Sequence variation at the interface between an antibody Fv and a KfrA domain protein

The target is a KfrA N-terminal DNA-binding domain-containing protein from Sphingomonas: MNRDNEIGTIERAFQLARSGACHSVADIRAQLSAEGRDGVHGHLNGASIQRQLREALAARGIDAKSDDED

The starting binder is an antibody Fv: VH: EVQLVESGGGLVQPGGSLRLSCAASGFTFSDALMNWVRQAPGKGLEWVGEINIPSLEYTTHYAESVKGRFTISRDDSKNSLYLQMNSLKTEDTAVYYCAREYLYRGESSEPEYNQAPWGQGTTVTVSS VL: DIVMTQTPLSLSVTPGQPASISCKSSQSLVQDGGNNGLNWVLQKPGQSPQRLIYEASNRSSGVPDRFSGSGSGTDFTLKISRVEAEDVGVYYCMQIYSLPTFGQGTKLEIK

Computed backbone of the complex, before any changes:
């Protein structure tokens, strides 16, 4: 299993969730795509990662704008 | 072969403490989001809590029913997951399972995502 | 917490006949990108739980094709096209959209 490119994209997603201008998982997906990261759509479609990203956004202490379901 | 083996269950009085262990083998433990799930006698499954991978700073989340009383930890050098249970109540009586989950899905290929094994369980009985 | 409600809670099926189990969530499980944070789990008698279906409709490796999952949002269904004796056990839906919660379980028996 080769996870080098995937780890880079995932780690960057959590950096964006913990600090920066992103306010939702959709914002994080858009920013990762703009940076040209590999595997954005596949990696961020998992249920566990999306929940963890939403929780990291909330822990930042801002009123995160998440998908309709939050 | 992927294996998860829980241990440390036993009989304890209300207000007591107990520490459960889960030994993992056959996969890269540090890549796995690890969970505890319990099942009270004759009842359904209840999620207890989780602990994240090292790159997510080992953050934990707990079910409201155990928050403040239970602590999940892991030692990746020993491929081990732990559950410290304090201030035990009779309603904590259950079989406790450890289970792994991968945080994300790889591109079209996902064998680790499809291999989410559970351990055999260890029994905790809290009674006077 | 998201409440998961299963119906029926008990099901008795003649071998070779179909079975259907419903799961409803107290809020939508649809995530960014359109998938659903819902799994189906089977616990056979005397065994640990095993995942059958992930993301509402995808069979886990090794799960027979007589099992299928469907639904989106708040309404989900697990179907077994032809029940076999080895299918006995308790079936749980499990949401992982938020902190995980399980349905009450549906016990499937052979009559």
């Amino acid at each position: 299993m080769n996870r080098d490119n995937e780890i880079g994209t995932i780690e960057r997603a959590f950096q964006l969730a913990r600090s920066g201008a992103c306010h939702s998982v959709a914002d994080i997906r858009a920013q990762l795509s703009a940076e040209g990261r590999d595997g954005v759509h596949g990696h961020l479609n998992g249920a566990s990662i999306q929940r963890q990203l939403r929780e990291a956004l909330a822990a930042r202490g801002i009123d995160a704008k998440s998908d309709d379901e939050d | 072969e992927v294996q998860l083996v829980e241990s440390g269950g036993g009989l304890v009085q209300p207000g007591g403490s107990l520490r459960l262990s889960c030994a993992a083998s056959g996969f890269t433990f540090s890549d796995a989001l690890m969970n505890w799930v319990r099942q009270a006698p004759g009842k359904g499954l209840e999620w207890v809590g989780e602990i994240n991978i090292p790159s997510l700073e080992y953050t934990t989340h707990y079910a409201e029913s155990v928050k403040g009383r239970f602590t999940i930890s892991r030692d990746d050098s020993k491929n081990s997951l732990y559950l410290q249970m304090n201030s035990l109540k009779t309603e904590d009586t259950a079989v406790y399972y450890c289970a792994r989950e991968y945080l994300y899905r790889g591109e079209s290929s996902e064998p680790e995502y499809n291999q989410a094994p559970w351990g055999q369980g260890t029994t905790v009985t809290v009674s006077s | 917490d998201i409440v998961m409600t299963q119906t029926p809670l008990s099901l008795s099926v003649t071998p070779g006949q179909p079975a259907s189990i419903s799961c409803k969530s107290s809020q939508s499980l649809v995530q960014d990108g359109g998938n659903n944070g819902l799994n189906w789990v089977l616990q056979k008698p005397g065994q640990s739980p095993q995942r059958l279906i992930y993301e509402a409709s995808n069979r886990s490796s090794g799960v027979p094709d007589r099992f299928s999952g469907s639904g989106s949002g708040t309404d989900f269904t697990l179907k077994i096209s032809r029940v076999e004796a080895e299918d006995v056990g308790v079936y749980y839906c499990m949401q992982i959209y938020s902190l995980p919660t399980f349905g009450q379980g549906t016990k499937l028996e052979i009559k």

The site is largely helical. In the starting model, the heavy chain (HC) covers a hydrophobic patch formed by target Ile10, Phe14 and Ile49, while the light chain (LC) meets a more polar surface that includes target Arg29, Gln50, Arg51 and Arg54. Binder residues carry an HC or LC prefix, and numbering is sequential along each chain. All structures and binding effects described here are inferred by computation rather than observed. Each mutant is made from and compared with the current lead, initially the starting design.

The first mutant, HC Tyr104→Phe, removes the hydroxyl from a CDR-H3 ring that rests against target Glu6, Ile10, His43 and Ile49. Predicted affinity is essentially unchanged, and the starting design is kept. The phenylalanine retains only the packing against target Ile10, which suggests that the hydroxyl contributes little here.

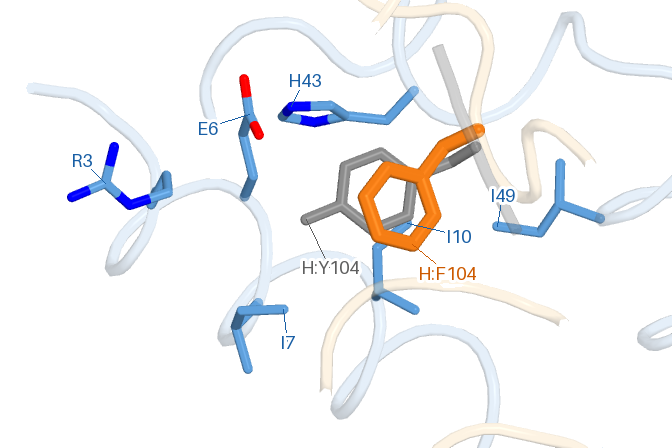
HC Tyr104→Phe, with the old side chain in gray, the new one in orange, and target residues including Glu6, Ile10, His43 and Ile49 in blue. The close-ups each come from a single predicted structure, whose polar contacts are dashed; the text follows the consensus of the predictions, so the two can differ.

HC Tyr104→Gly removes the same side chain entirely, alongside LC Ser28→Asp and LC Val30→Thr at CDR-L1 positions without stable target contacts. This mutant scores about level with the current lead and is set aside. The glycine only grazes target His43, the pose shifts, and HC contacts with target Gln52 and Glu55 are lost. The contacts do not explain why this costs so little.

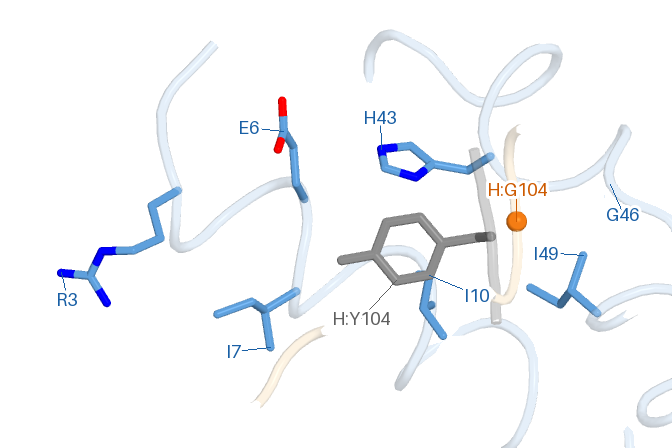
HC Tyr104→Gly near target Glu6, Ile10, His43 and Ile49.

Another mutant combines HC Tyr104→Glu with HC Leu33→Gln in CDR-H1 and LC Pro100→Trp in CDR-L3. The original leucine lightly touches target Ser48 and Gln52, and the proline brushes target Arg51. Predicted affinity falls. The glutamate hydrogen-bonds to target His43 but lies close to target Glu6, while the glutamine makes marginal contacts and the tryptophan no steady ones. Repulsion between the carboxylates is a plausible cause, although no mutation is isolated.

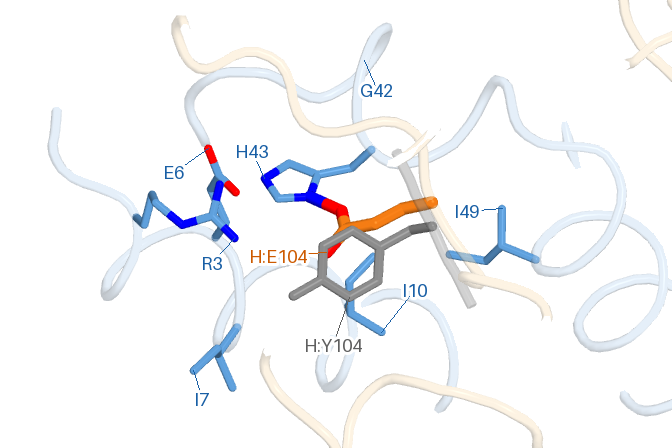
HC Tyr104→Glu among target Glu6, Ile10, His43 and Ile49.

HC Glu50→Arg, HC Leu56→Gly and LC Gln27→Tyr are introduced together. In CDR-H2, the glutamate forms a salt bridge with target Arg51 and a hydrogen bond to Gln52, close to target Glu55, and the leucine lies against target Phe14. The CDR-L1 glutamine has no regular partner. Predicted affinity decreases sharply, and the complex cannot be modelled with confidence. Charge reversal beside target Arg51 and lost hydrophobic packing could both contribute.

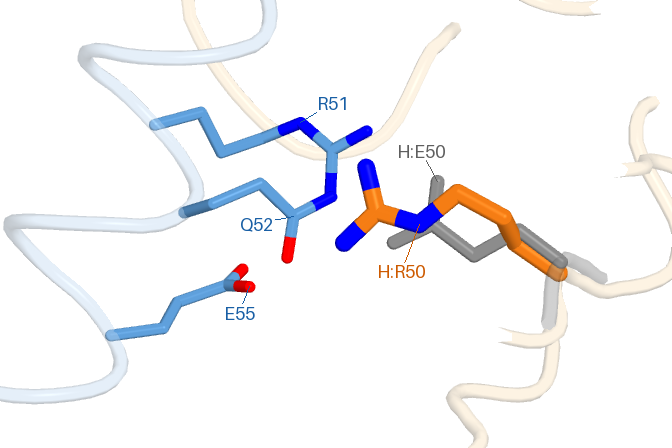
HC Glu50→Arg, superimposed on the current lead's pose, with target Arg51, Gln52 and Glu55.

HC Leu33→Tyr enlarges the CDR-H1 residue that skims target Ser48 and Gln52. Predicted affinity holds steady, so the leucine stays. The tyrosine hydrogen-bonds to target Arg51 and Gln52, but these bonds may only repay the cost of displacing water from the polar groups.

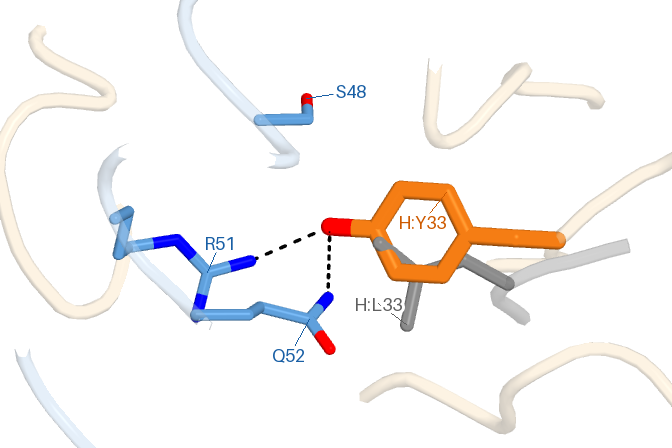
HC Leu33→Tyr beside target Ser48, Arg51 and Gln52.

In CDR-H2, HC Asn52→Leu replaces an amide that hydrogen-bonds to target Gln52. The mutation is predicted to leave the complex about as stable as before and is not retained. Leucine packs against the same glutamine, and new LC hydrogen bonds to target Ala47, Arg51 and Arg54 may offset the lost polar contacts.

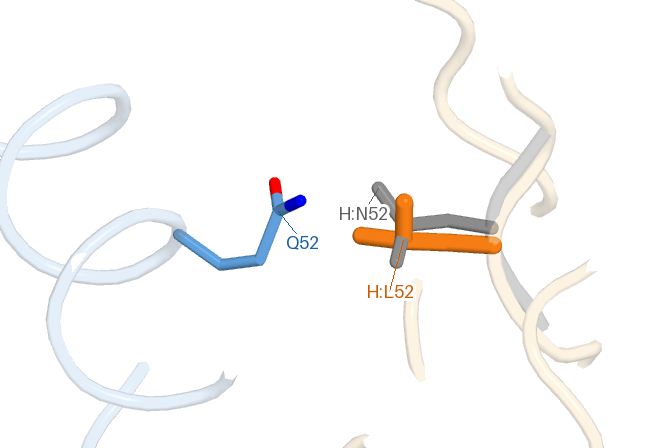
HC Asn52→Leu next to target Gln52.

LC Ile96→Ser shortens a CDR-L3 side chain that sits on target Ala47. There is no appreciable change in predicted affinity, and the current lead stands. Serine scarcely reaches the target, but LC Leu99 now packs against target Arg51, perhaps in compensation.

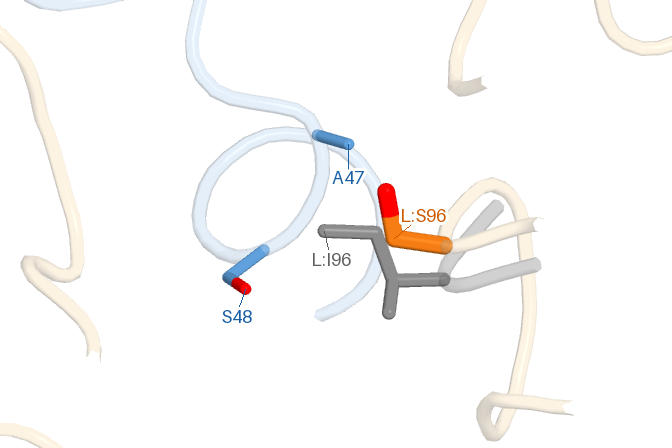
LC Ile96→Ser near target Ala47 and Ser48.

HC Glu112→Leu removes a charge from a CDR-H3 position with no persistent target contact. Predicted affinity rises, and this mutant becomes the current lead. Leucine does not engage the target either, and the hydrogen bond from HC Glu50 to target Gln52 disappears, so direct contacts do not explain the gain. An effect on loop conformation or overall charge is possible.

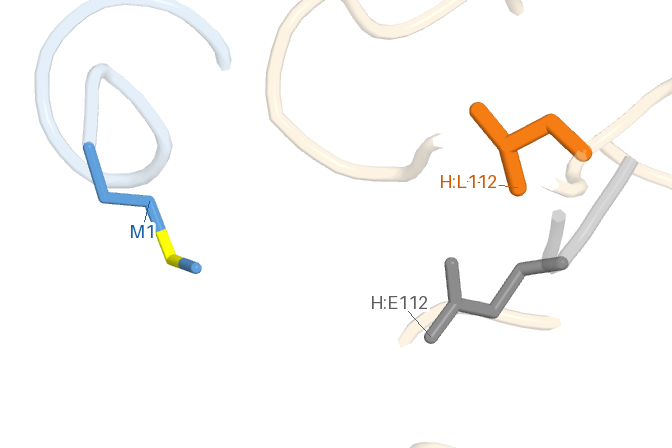
HC Glu112→Leu, shown with target Met1.

LC Gly33→Asn adds a side chain where CDR-L1 just brushes target Arg29. The mutation is predicted to stabilize the complex and is carried forward. The asparagine hydrogen-bonds to target Asn45 and meets target Gln50 through packing and a backbone hydrogen bond. Its neighbor LC Asp32 switches its salt bridge from target Arg29 to Arg54. The amide probably helps seat the loop on this polar surface.

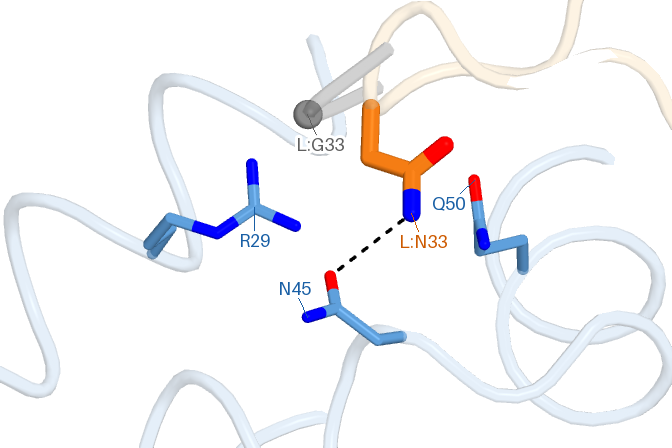
LC Gly33→Asn with target Arg29, Asn45 and Gln50.

The next mutant carries HC Ser55→Val in CDR-H2, with HC Tyr104→Phe and HC Gly106→Glu in CDR-H3. In the current lead, the serine contacts target Glu11, the tyrosine rests on target His43, and the glycine grazes target Gly42. Predicted affinity is about the same, and none is adopted. Valine extends to target Ile7, phenylalanine lies against target Glu6, Ile7, Ile10 and His43, and glutamate just reaches target Met1. The extra packing may be worth little, or the effects may cancel.

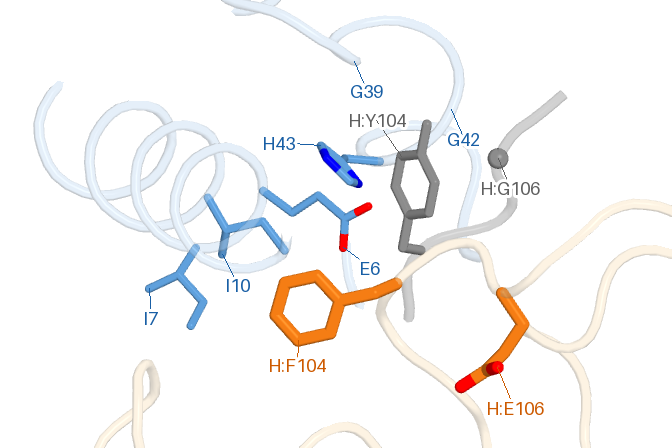
HC Tyr104→Phe and HC Gly106→Glu near target Glu6, Ile7, Ile10, Gly42 and His43.

HC Ser55→Leu changes only the serine beside target Glu11. It scores on a par with the current lead, which is kept. Leucine spreads across target Ile7, Ile10 and Glu11, a reasonable hydrophobic match, but loss of a hydrogen bond between HC Glu101 and target Ser48 may balance any benefit.

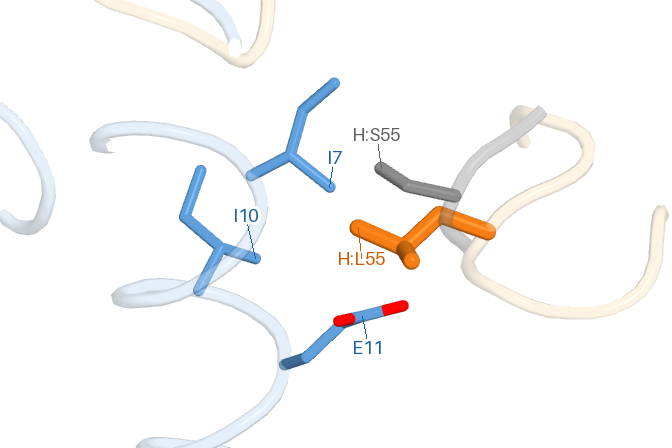
HC Ser55→Leu beside target Ile7, Ile10 and Glu11.

LC Asp32→Ser alters the CDR-L1 residue that packs against target Val25 and Arg54, pairs with the charge of that arginine, and makes a backbone hydrogen bond to target Gln50. Predicted affinity decreases. Serine gains hydrogen bonds to target Arg29 and Gln50 but no longer engages Arg54, suggesting that neutral hydrogen bonds are a poor substitute for this salt bridge.

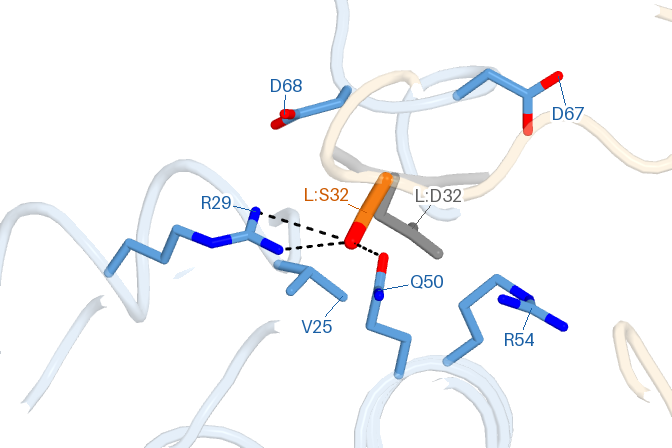
LC Asp32→Ser among target Val25, Arg29, Gln50 and Arg54.

In CDR-L3, LC Ser98→Trp replaces a small residue in light contact with target Arg51 and Arg54. The substitution is predicted to destabilize the complex and is dropped. Tryptophan packs against both arginines and target Glu55, so the amount of contact does not account for the result. Its bulky ring may shield these charged groups from water without adequate compensation.

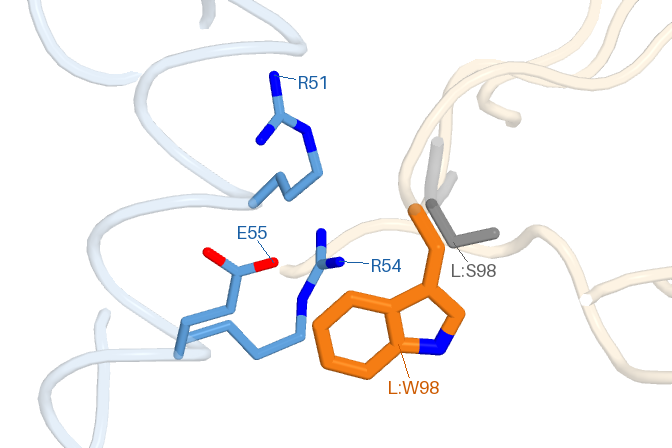
LC Ser98→Trp next to target Arg51, Arg54 and Glu55.

HC Ser55→Leu is then combined with HC Gly106→Ser and LC Asp32→Glu. The original residues respectively contact target Glu11, graze target Gly42 and form the salt bridge to target Arg54. Predicted affinity increases, and all three mutations enter the current lead. Leucine again covers target Ile7, Ile10 and Glu11, serine lightly touches target Glu6 and His43, and glutamate preserves the aspartate's contacts. Elsewhere, HC Asp31 regains a salt bridge with target Arg3, and HC Tyr104 hydrogen-bonds to target Glu6. Because the leucine alone is neutral, the gain probably depends on one or both of the other mutations, possibly in concert with it.

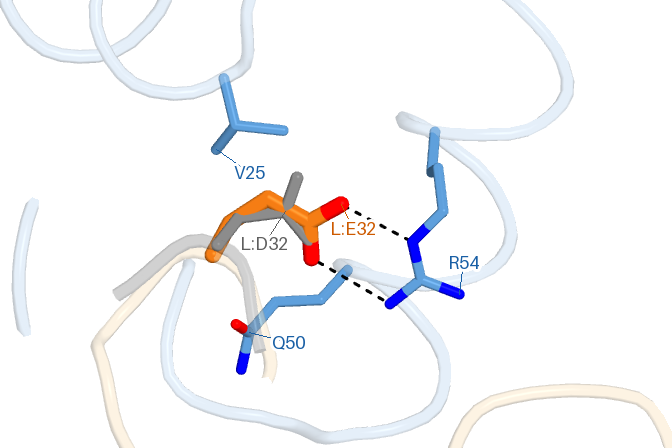
LC Asp32→Glu with target Val25, Gln50 and Arg54.

HC Glu57→Ser removes a CDR-H2 charge that has no lasting partner on the target. Predicted affinity hardly moves, and the glutamate is kept. Serine likewise makes no stable contact, consistent with a position that contributes little to the interface.

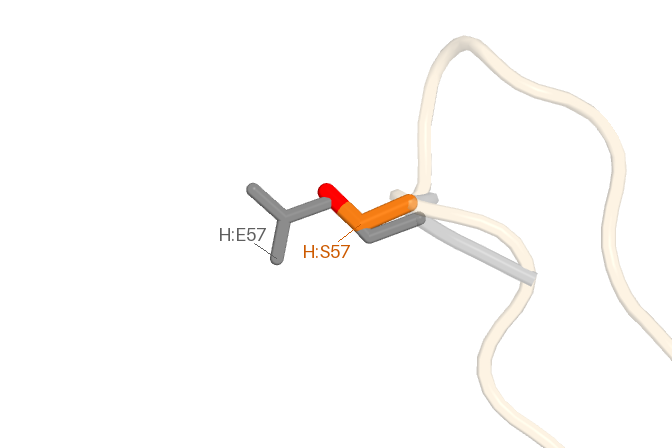
HC Glu57→Ser, with no target residue near enough to be drawn.

HC Ser30→Asp introduces a charge at a CDR-H1 position that does not steadily engage the target. The mutant scores much like the current lead and is not adopted. Aspartate forms a salt bridge with target Arg3, but contacts elsewhere with target Glu6, Gly46 and Arg51 are lost. The new pairing may also be redundant, since HC Asp31 already engages the same arginine.

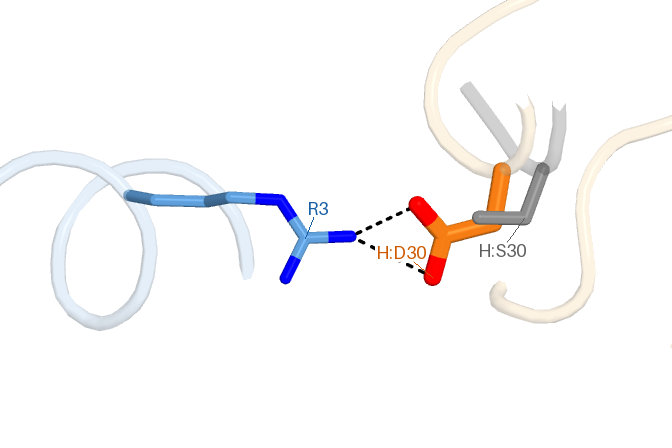
HC Ser30→Asp beside target Arg3.

The best design overall thus carries HC Ser55→Leu, HC Gly106→Ser, HC Glu112→Leu, LC Asp32→Glu and LC Gly33→Asn. It scores far above the starting design in predicted affinity, and its interface is modelled with confidence.

Its sequence is: VH: EVQLVESGGGLVQPGGSLRLSCAASGFTFSDALMNWVRQAPGKGLEWVGEINIPLLEYTTHYAESVKGRFTISRDDSKNSLYLQMNSLKTEDTAVYYCAREYLYRSESSEPLYNQAPWGQGTTVTVSS VL: DIVMTQTPLSLSVTPGQPASISCKSSQSLVQENGNNGLNWVLQKPGQSPQRLIYEASNRSSGVPDRFSGSGSGTDFTLKISRVEAEDVGVYYCMQIYSLPTFGQGTKLEIK

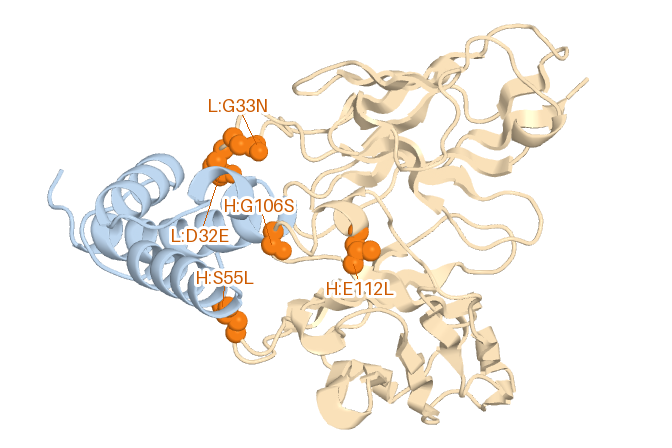
The whole final complex, with the target in pale blue, the binder in pale orange, and side chains that differ from the start as orange spheres.

Against this target, the predictions most clearly favor a polar CDR-L1, with an acidic side chain at LC position 32 facing target Arg54 and an asparagine at LC position 33 meeting target Asn45 and Gln50. They also prefer leucine to glutamate at HC position 112, for no evident contact reason. In the favored model, HC Asp31 and HC Glu50 pair with target Arg3 and Arg51, while HC Leu55, Leu56, Leu103 and Tyr104 cover target Ile7, Ile10, Phe14 and Ile49. The backbones of HC Leu103 and Arg105 hydrogen-bond to target Ile49 and His43. Not every contact appears essential, since HC positions 33, 52, 55 and 104 and LC position 96 each tolerate some substitution.

The predictions argue against neutralizing LC position 32 or placing a bulky ring at LC position 98. With less certainty, because the mutations occur in combination, they also disfavor an acid at HC position 104 beside target Glu6, and a positive charge at HC position 50 together with loss of the HC Leu56 side chain. Overall, they favor acids opposite the target's arginines, amides along its polar surface and nonpolar side chains over its hydrophobic patch.